Engineer: The target is a phage-related protein from Bordetella.

Target sequence: MPFRPPLHLSELRAIQDRNPGNEDMLALLWEIKRLQSLVIRLNQVLPEMHRPTGVLGPAFDALAEQVPKEPCVTEISMRTIEVAAALARQAKQ

Starting minibinder: DEEEEEEEKKEEIKILEKILKKLLKKAEEYEKKREEAEKKGESEFDEILFFDDEDEEFVVLNAIILIQKALRKLQA

Modelled complex:
């Protein structure tokens, strides 16, 4: 059974906003945040890792394709480009 | 003309080095903030922040990686 599409940060924020005072919801959102941080770190290190030879190679390929597409990662990547562009404009002044 | 290309390359390297210096300073500031927060301990939270200082630190680290790669290509 395929997973549903990943939730974006705006959708997670909306869930939090319509569930004020829900301690179980808050706990789940903190757990999601923790896991998202691990995925963001994985995205940073994956390009520097060697692809394993043997049976784990295809698993590595799947991660290398899937991780950059995660909403938490694409949000960071977009901000990275914006920050770099802003600093480049500032440095050329 | 090769002389013009060399001067454009030197200018690009200078710009990238300026950017890298600012990014490294920001990274030090975020590391310091994180260390201070760990020493203070945790207070109870009643909501999650979806883009906090930890996320900004990831952004700064990504930008450093990009600039360092660009510099390596230009200086090879």

Analyst: Every structure and outcome here comes from a prediction model rather than an experiment.

Engineer: What happens when the binder's Phe58 goes to His?

Analyst: The calculation is indifferent, so the starting design remains the incumbent. On the binder's second helix, Phe58 lies against the target's Ser37, Ile40, Arg41 and Ile76. Histidine gives up Arg41 and Ile76 but hydrogen-bonds to Ser37, which may compensate.

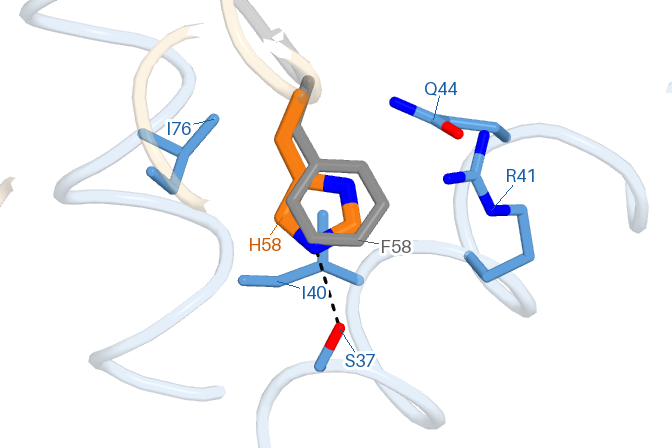
Phe58 to His near target Ser37, Ile40, Arg41, Gln44 and Ile76, with the old side chain gray, the new orange and target residues blue. Each close-up shows one of several predicted models, with close polar atoms joined by dashes; a bond that most other predictions lack is treated as absent in the text.

Engineer: And Ile48 to Asn, on the same helix?

Analyst: It is predicted to be tolerated, without displacing the incumbent. Isoleucine covers the target's Gln16, Leu29, Trp30 and Lys33, whereas asparagine hydrogen-bonds to Arg13. The binder's Leu49 takes over Leu29 and Trp30, perhaps cushioning the loss.

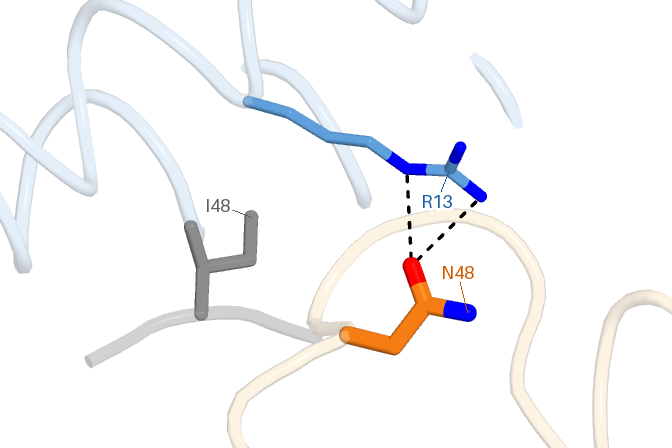
Ile48 to Asn beside target Arg13, with the old binder superimposed on the new pose.

Engineer: What about Val59 to Tyr?

Analyst: The calculation strongly disfavors it. Valine nestles among the target's Ile76, Arg79, Thr80 and Val83, and a large ring may not fit there. The model cannot place this candidate reliably, so that remains an inference.

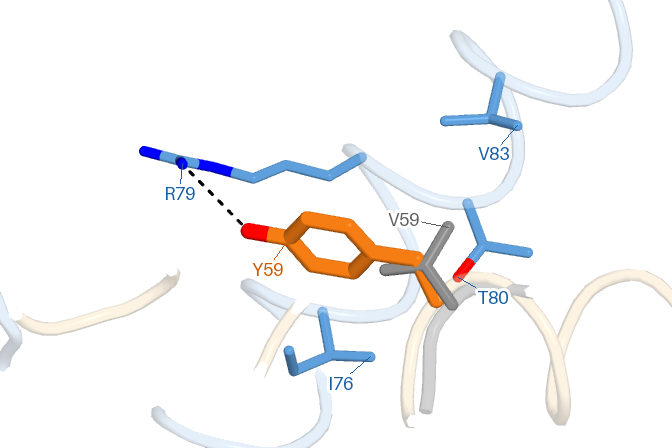
Val59 to Tyr with target Ile76, Arg79, Thr80 and Val83.

Engineer: Suppose the swap is Val59 to Thr.

Analyst: The modelled interface deteriorates. Threonine keeps the target's Arg79, Thr80 and Val83 but loses Ile76. It has nearly valine's shape with a hydroxyl replacing a methyl, suggesting that this spot prefers a side chain both small and nonpolar.

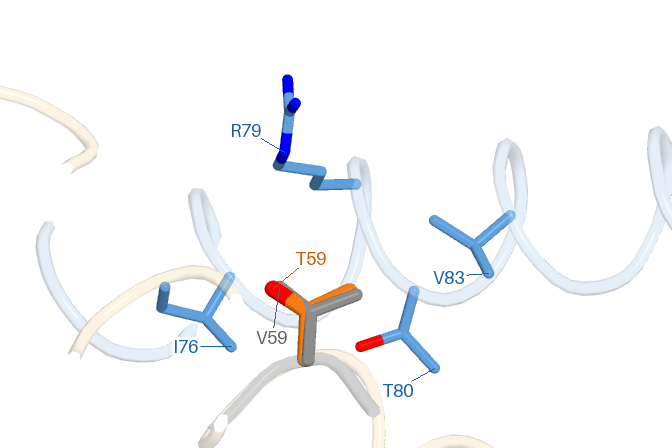
Val59 to Thr with target Ile76, Arg79, Thr80 and Val83.

Engineer: How does Glu54 to Leu fare?

Analyst: This candidate is less likely to bind, by the model. Glutamate forms a salt bridge with the target's Arg41, while leucine finds no lasting partner. The negative charge appears useful beside this basic part of the target.

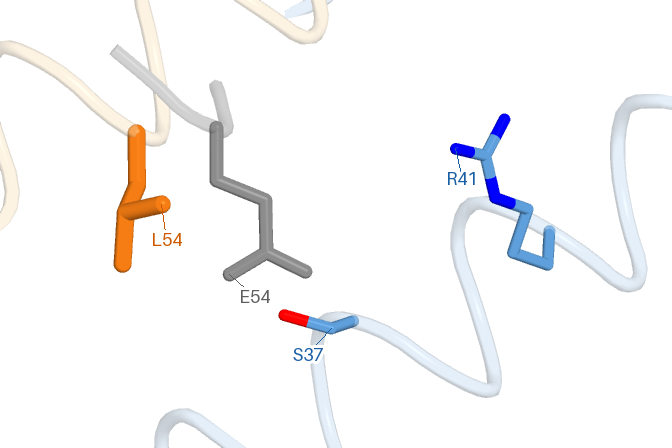
Glu54 to Leu near target Ser37 and Arg41.

Engineer: On the binder's first helix, what does Leu23 to Ile do?

Analyst: It is predicted to be severely damaging. Leucine rests against the target's Leu87, and with isoleucine no dependable complex emerges. Branching nearer the backbone could disturb the fit or the helix, but the contacts don't settle why.

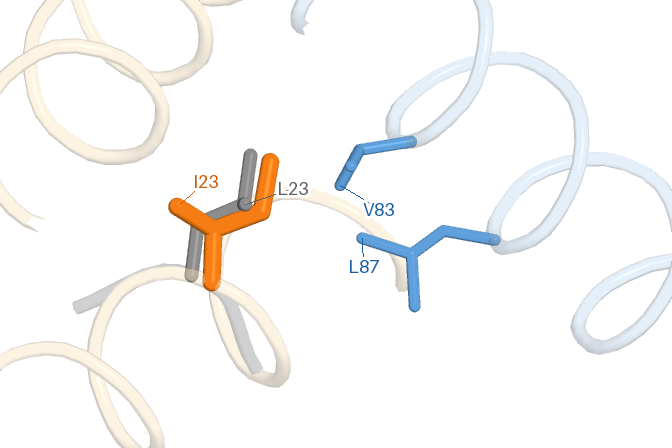
Leu23 to Ile near target Val83 and Leu87.

Engineer: Take Phe50 to Val together with Phe51 to Arg.

Analyst: The pair is disfavored by the calculation. On the second helix, Phe50 touches the target's Leu12, Arg13 and Gln16, and Phe51 touches Ile76 and Arg79. Valine holds no consistent contact, and arginine brings positive charge close to the target's Arg79. Either swap could be responsible.

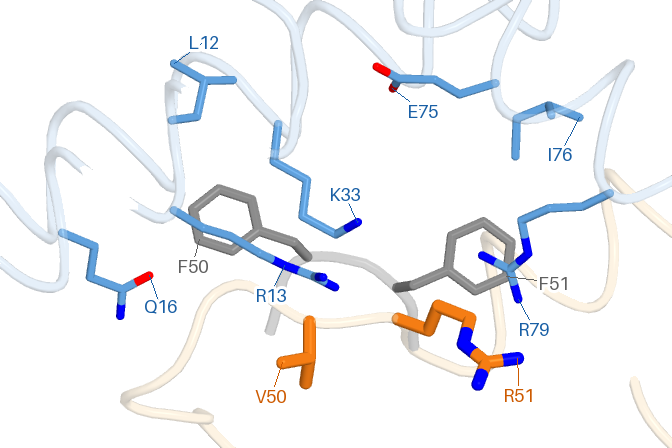
Phe50 to Val and Phe51 to Arg, with target Leu12, Arg13, Gln16, Lys33, Ile76 and Arg79.

Engineer: What if Phe51 to Arg accompanies Ile48 to Asn?

Analyst: The model rates binding less likely than for the incumbent. Asn48 has no stable partner, Arg51 only grazes the target's Arg13, and the binder's Asp52 loses its salt bridge to the target's Lys33. Since Asn48 alone is tolerated, suspicion falls on the arginine.

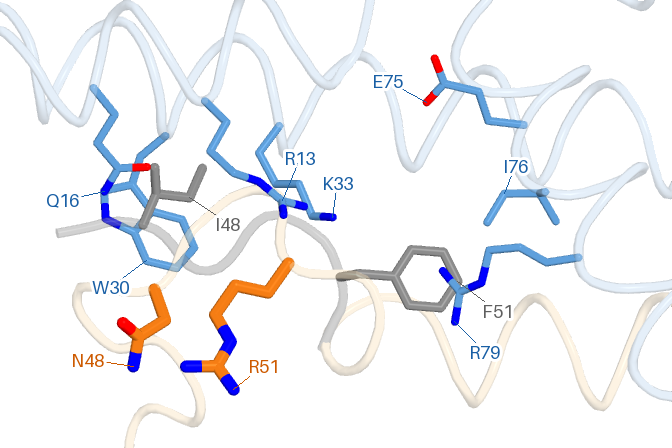
Ile48 to Asn and Phe51 to Arg, with target Arg13, Gln16, Trp30, Lys33, Ile76 and Arg79.

Engineer: How about Asp55 to Ala with Glu56 to Ile?

Analyst: The modelled interface deteriorates sharply. In the incumbent, Asp55 pairs with the target's Lys33 and Glu56 with Arg79. Replacing both with nonpolar residues may leave those charges unsatisfied, but the resulting pose is too uncertain to read, and neither swap can be singled out.

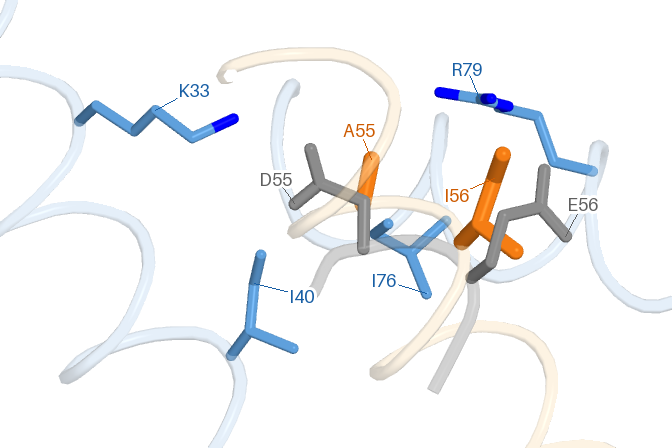
Asp55 to Ala and Glu56 to Ile, with target Lys33, Ile40, Ile76 and Arg79.

Engineer: And Glu56 to Gln by itself?

Analyst: The prediction is essentially unchanged, and the incumbent stays. Glutamine loses the salt bridge to the target's Arg79 and merely brushes Val83. That bridge therefore seems dispensable, at least with a polar replacement.

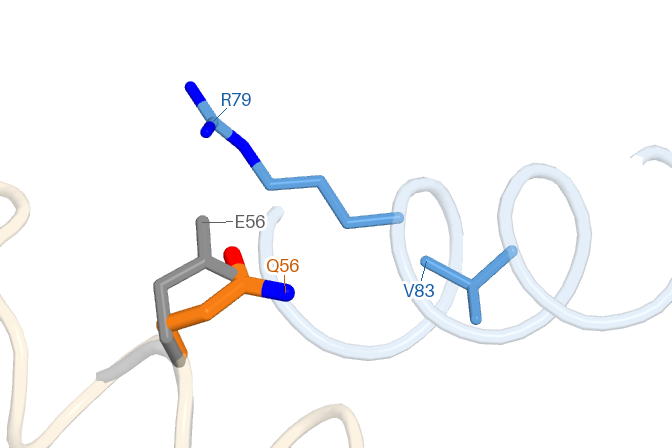
Glu56 to Gln near target Arg79 and Val83.

Engineer: What comes of Asp52 to Pro plus Asp55 to Glu?

Analyst: Heavy damage is predicted. Both aspartates form salt bridges with the target's Lys33, and the model finds no convincing arrangement for their replacements. Proline might distort the helix, or the longer glutamate might misplace its charge, but this candidate cannot separate the two.

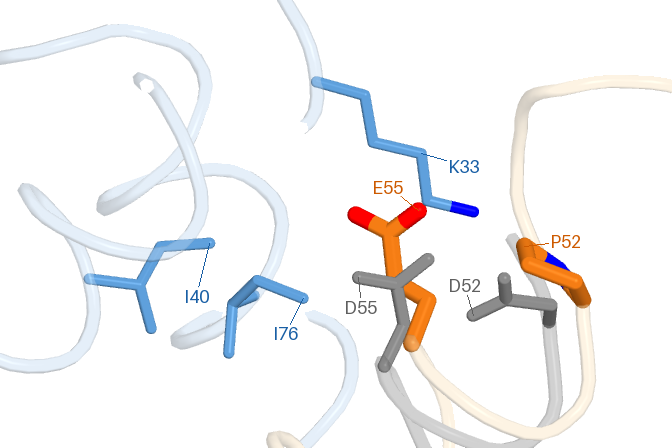
Asp52 to Pro and Asp55 to Glu, with target Lys33, Ile40 and Ile76.

Engineer: What about Asp55 to Asn?

Analyst: The calculation favors it, and it becomes the incumbent. The salt bridge to the target's Lys33 turns into a hydrogen bond, while the binder's Glu54 gains a hydrogen bond to Ser37 and its Phe50 reaches Leu29. A neutral amide may be easier to bury here, especially with acidic binder residues on either side.

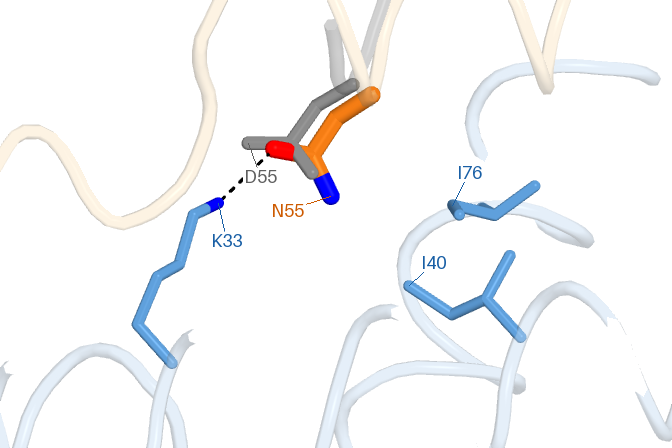
Asp55 to Asn with target Lys33, Ile40 and Ile76.

Engineer: With Asn55 in place, how do Lys22 to Thr and Glu47 to Phe fare together?

Analyst: The modelled interface improves, and both swaps carry forward. On the first helix, position 22 only skims the target's Leu87 before and after. On the second, Glu47 makes glancing contacts, whereas phenylalanine spreads over the target's Gln16, Leu26, Leu29, Trp30 and Lys33, partly replacing the binder's Ile48. Covering that largely hydrophobic patch is a plausible reason, though neither swap is isolated.

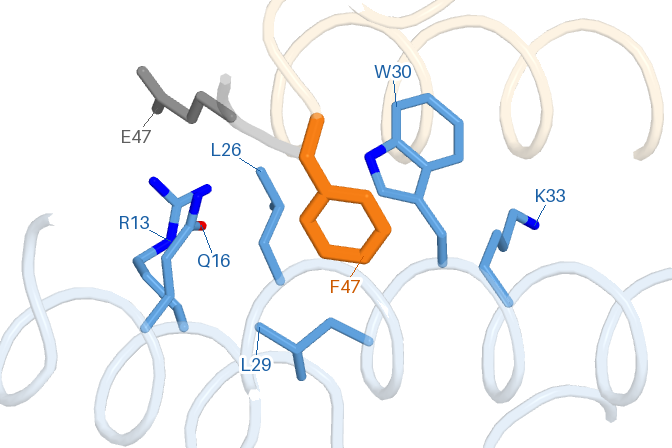
Glu47 to Phe with target Arg13, Gln16, Leu26, Leu29, Trp30 and Lys33.

Engineer: Then what does Phe47 to Val do?

Analyst: It is disfavored by the calculation. Valine still meets the target's Leu26, Leu29 and Trp30, and its backbone hydrogen-bonds to Gln16, but the side chain no longer lies against Gln16 or Lys33. The broader ring seems to cover this patch better.

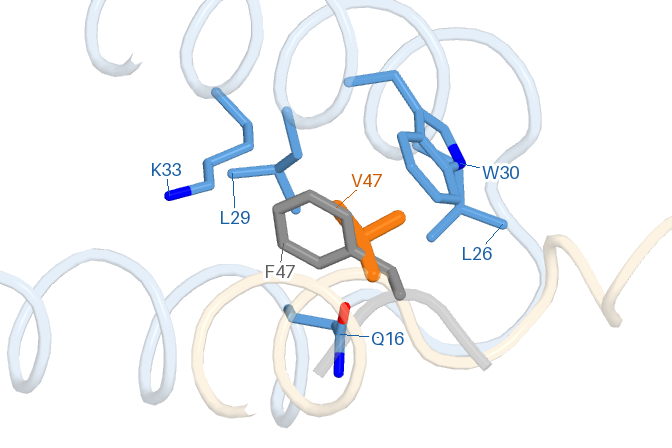
Phe47 to Val with target Gln16, Leu26, Leu29, Trp30 and Lys33.

Engineer: And Ile19 to Val, on the first helix?

Analyst: That swap is predicted to be advantageous and joins the incumbent. Both residues touch the target's Leu87 and Ala88, but the binder's Thr22 now settles against Leu87 too. Trimming a carbon may let the helices sit closer, although the contacts offer only a thin explanation.

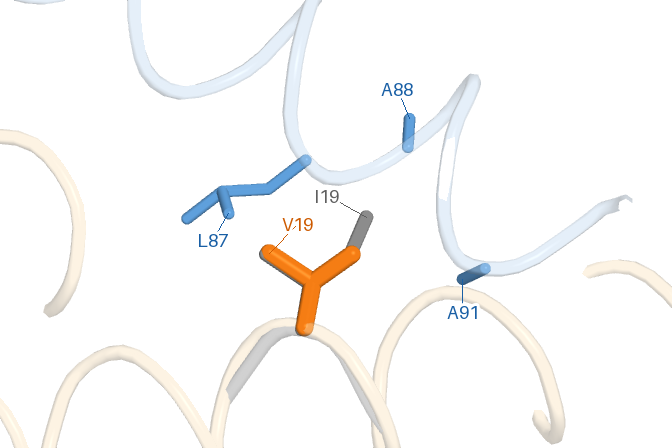
Ile19 to Val near target Leu87, Ala88 and Ala91.

Engineer: How does Phe51 to Arg fare alone, in this incumbent?

Analyst: Binding becomes far less likely, by the model. Phe51 now sits against the target's Leu9, Leu12 and Lys33, while arginine makes only faint contact with Arg13. The binder's Phe47 also loses Leu29, Trp30 and Lys33. A positive charge seems ill suited to a hydrophobic surface bordered by basic residues.

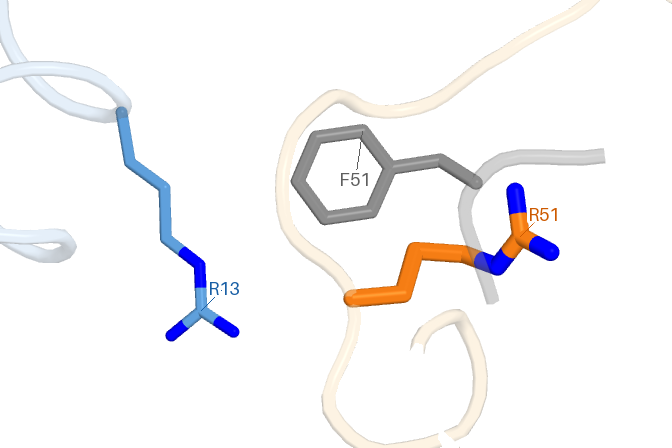
Phe51 to Arg beside target Arg13, with the old binder superimposed on the new pose.

Engineer: What about Asn55 to Asp?

Analyst: The modelled interface deteriorates greatly. Asparagine hydrogen-bonds to the target's Lys33, aspartate forms salt bridges with Lys33 and Arg79, and both touch Ile76. However, the binder's Phe47 loses Leu26, Leu29 and Lys33. The charge may shift the helix at the expense of hydrophobic contact, so added salt bridges need not mean tighter predicted binding.

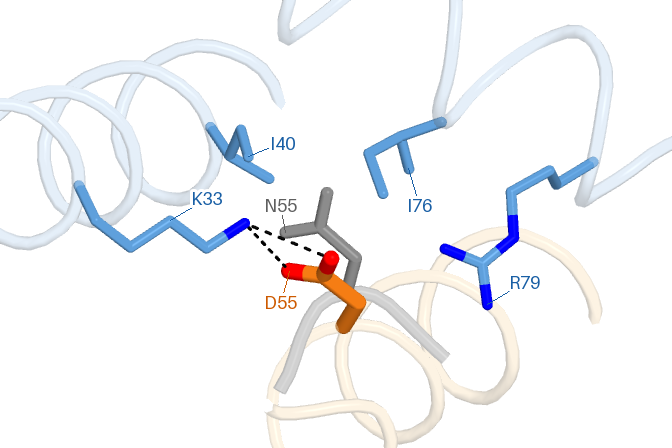
Asn55 to Asp with target Lys33, Ile40, Ile76 and Arg79.

Engineer: Which design comes out best overall?

Analyst: The incumbent carrying Ile19 to Val, Lys22 to Thr, Glu47 to Phe and Asp55 to Asn. The calculation strongly favors it over the start and is confident in its interface.

Final sequence: DEEEEEEEKKEEIKILEKVLKTLLKKAEEYEKKREEAEKKGESEFDFILFFDDENEEFVVLNAIILIQKALRKLQA

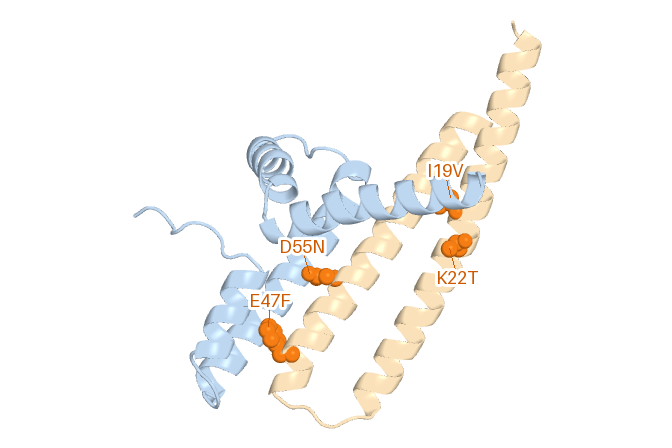
The whole final complex, with the target pale blue, the binder pale orange and side chains differing from the start as orange spheres.

Engineer: What does this target want from a binder?

Analyst: The predictions favor well-fitted hydrophobic contacts from both binder helices. On the first, that means a compact Val19 and Leu23 against the target's Leu87. On the second, it means a broad Phe47 over the target's Leu26, Leu29 and Trp30, Phe51 against Leu9 and Leu12, and a small, nonpolar Val59 among Ile76, Arg79 and Val83.

Between those contacts, the model prefers an acidic Glu54 facing the target's Arg41 and a neutral, polar Asn55 facing Lys33. The binder's positions 48, 56 and 58 look more forgiving, each accepting a polar swap in the starting design.

The predictions argue against arginine at binder position 51, aspartate at 55, leucine at 54, isoleucine at 23, a smaller residue such as valine at 47, and bulk or polarity at 59.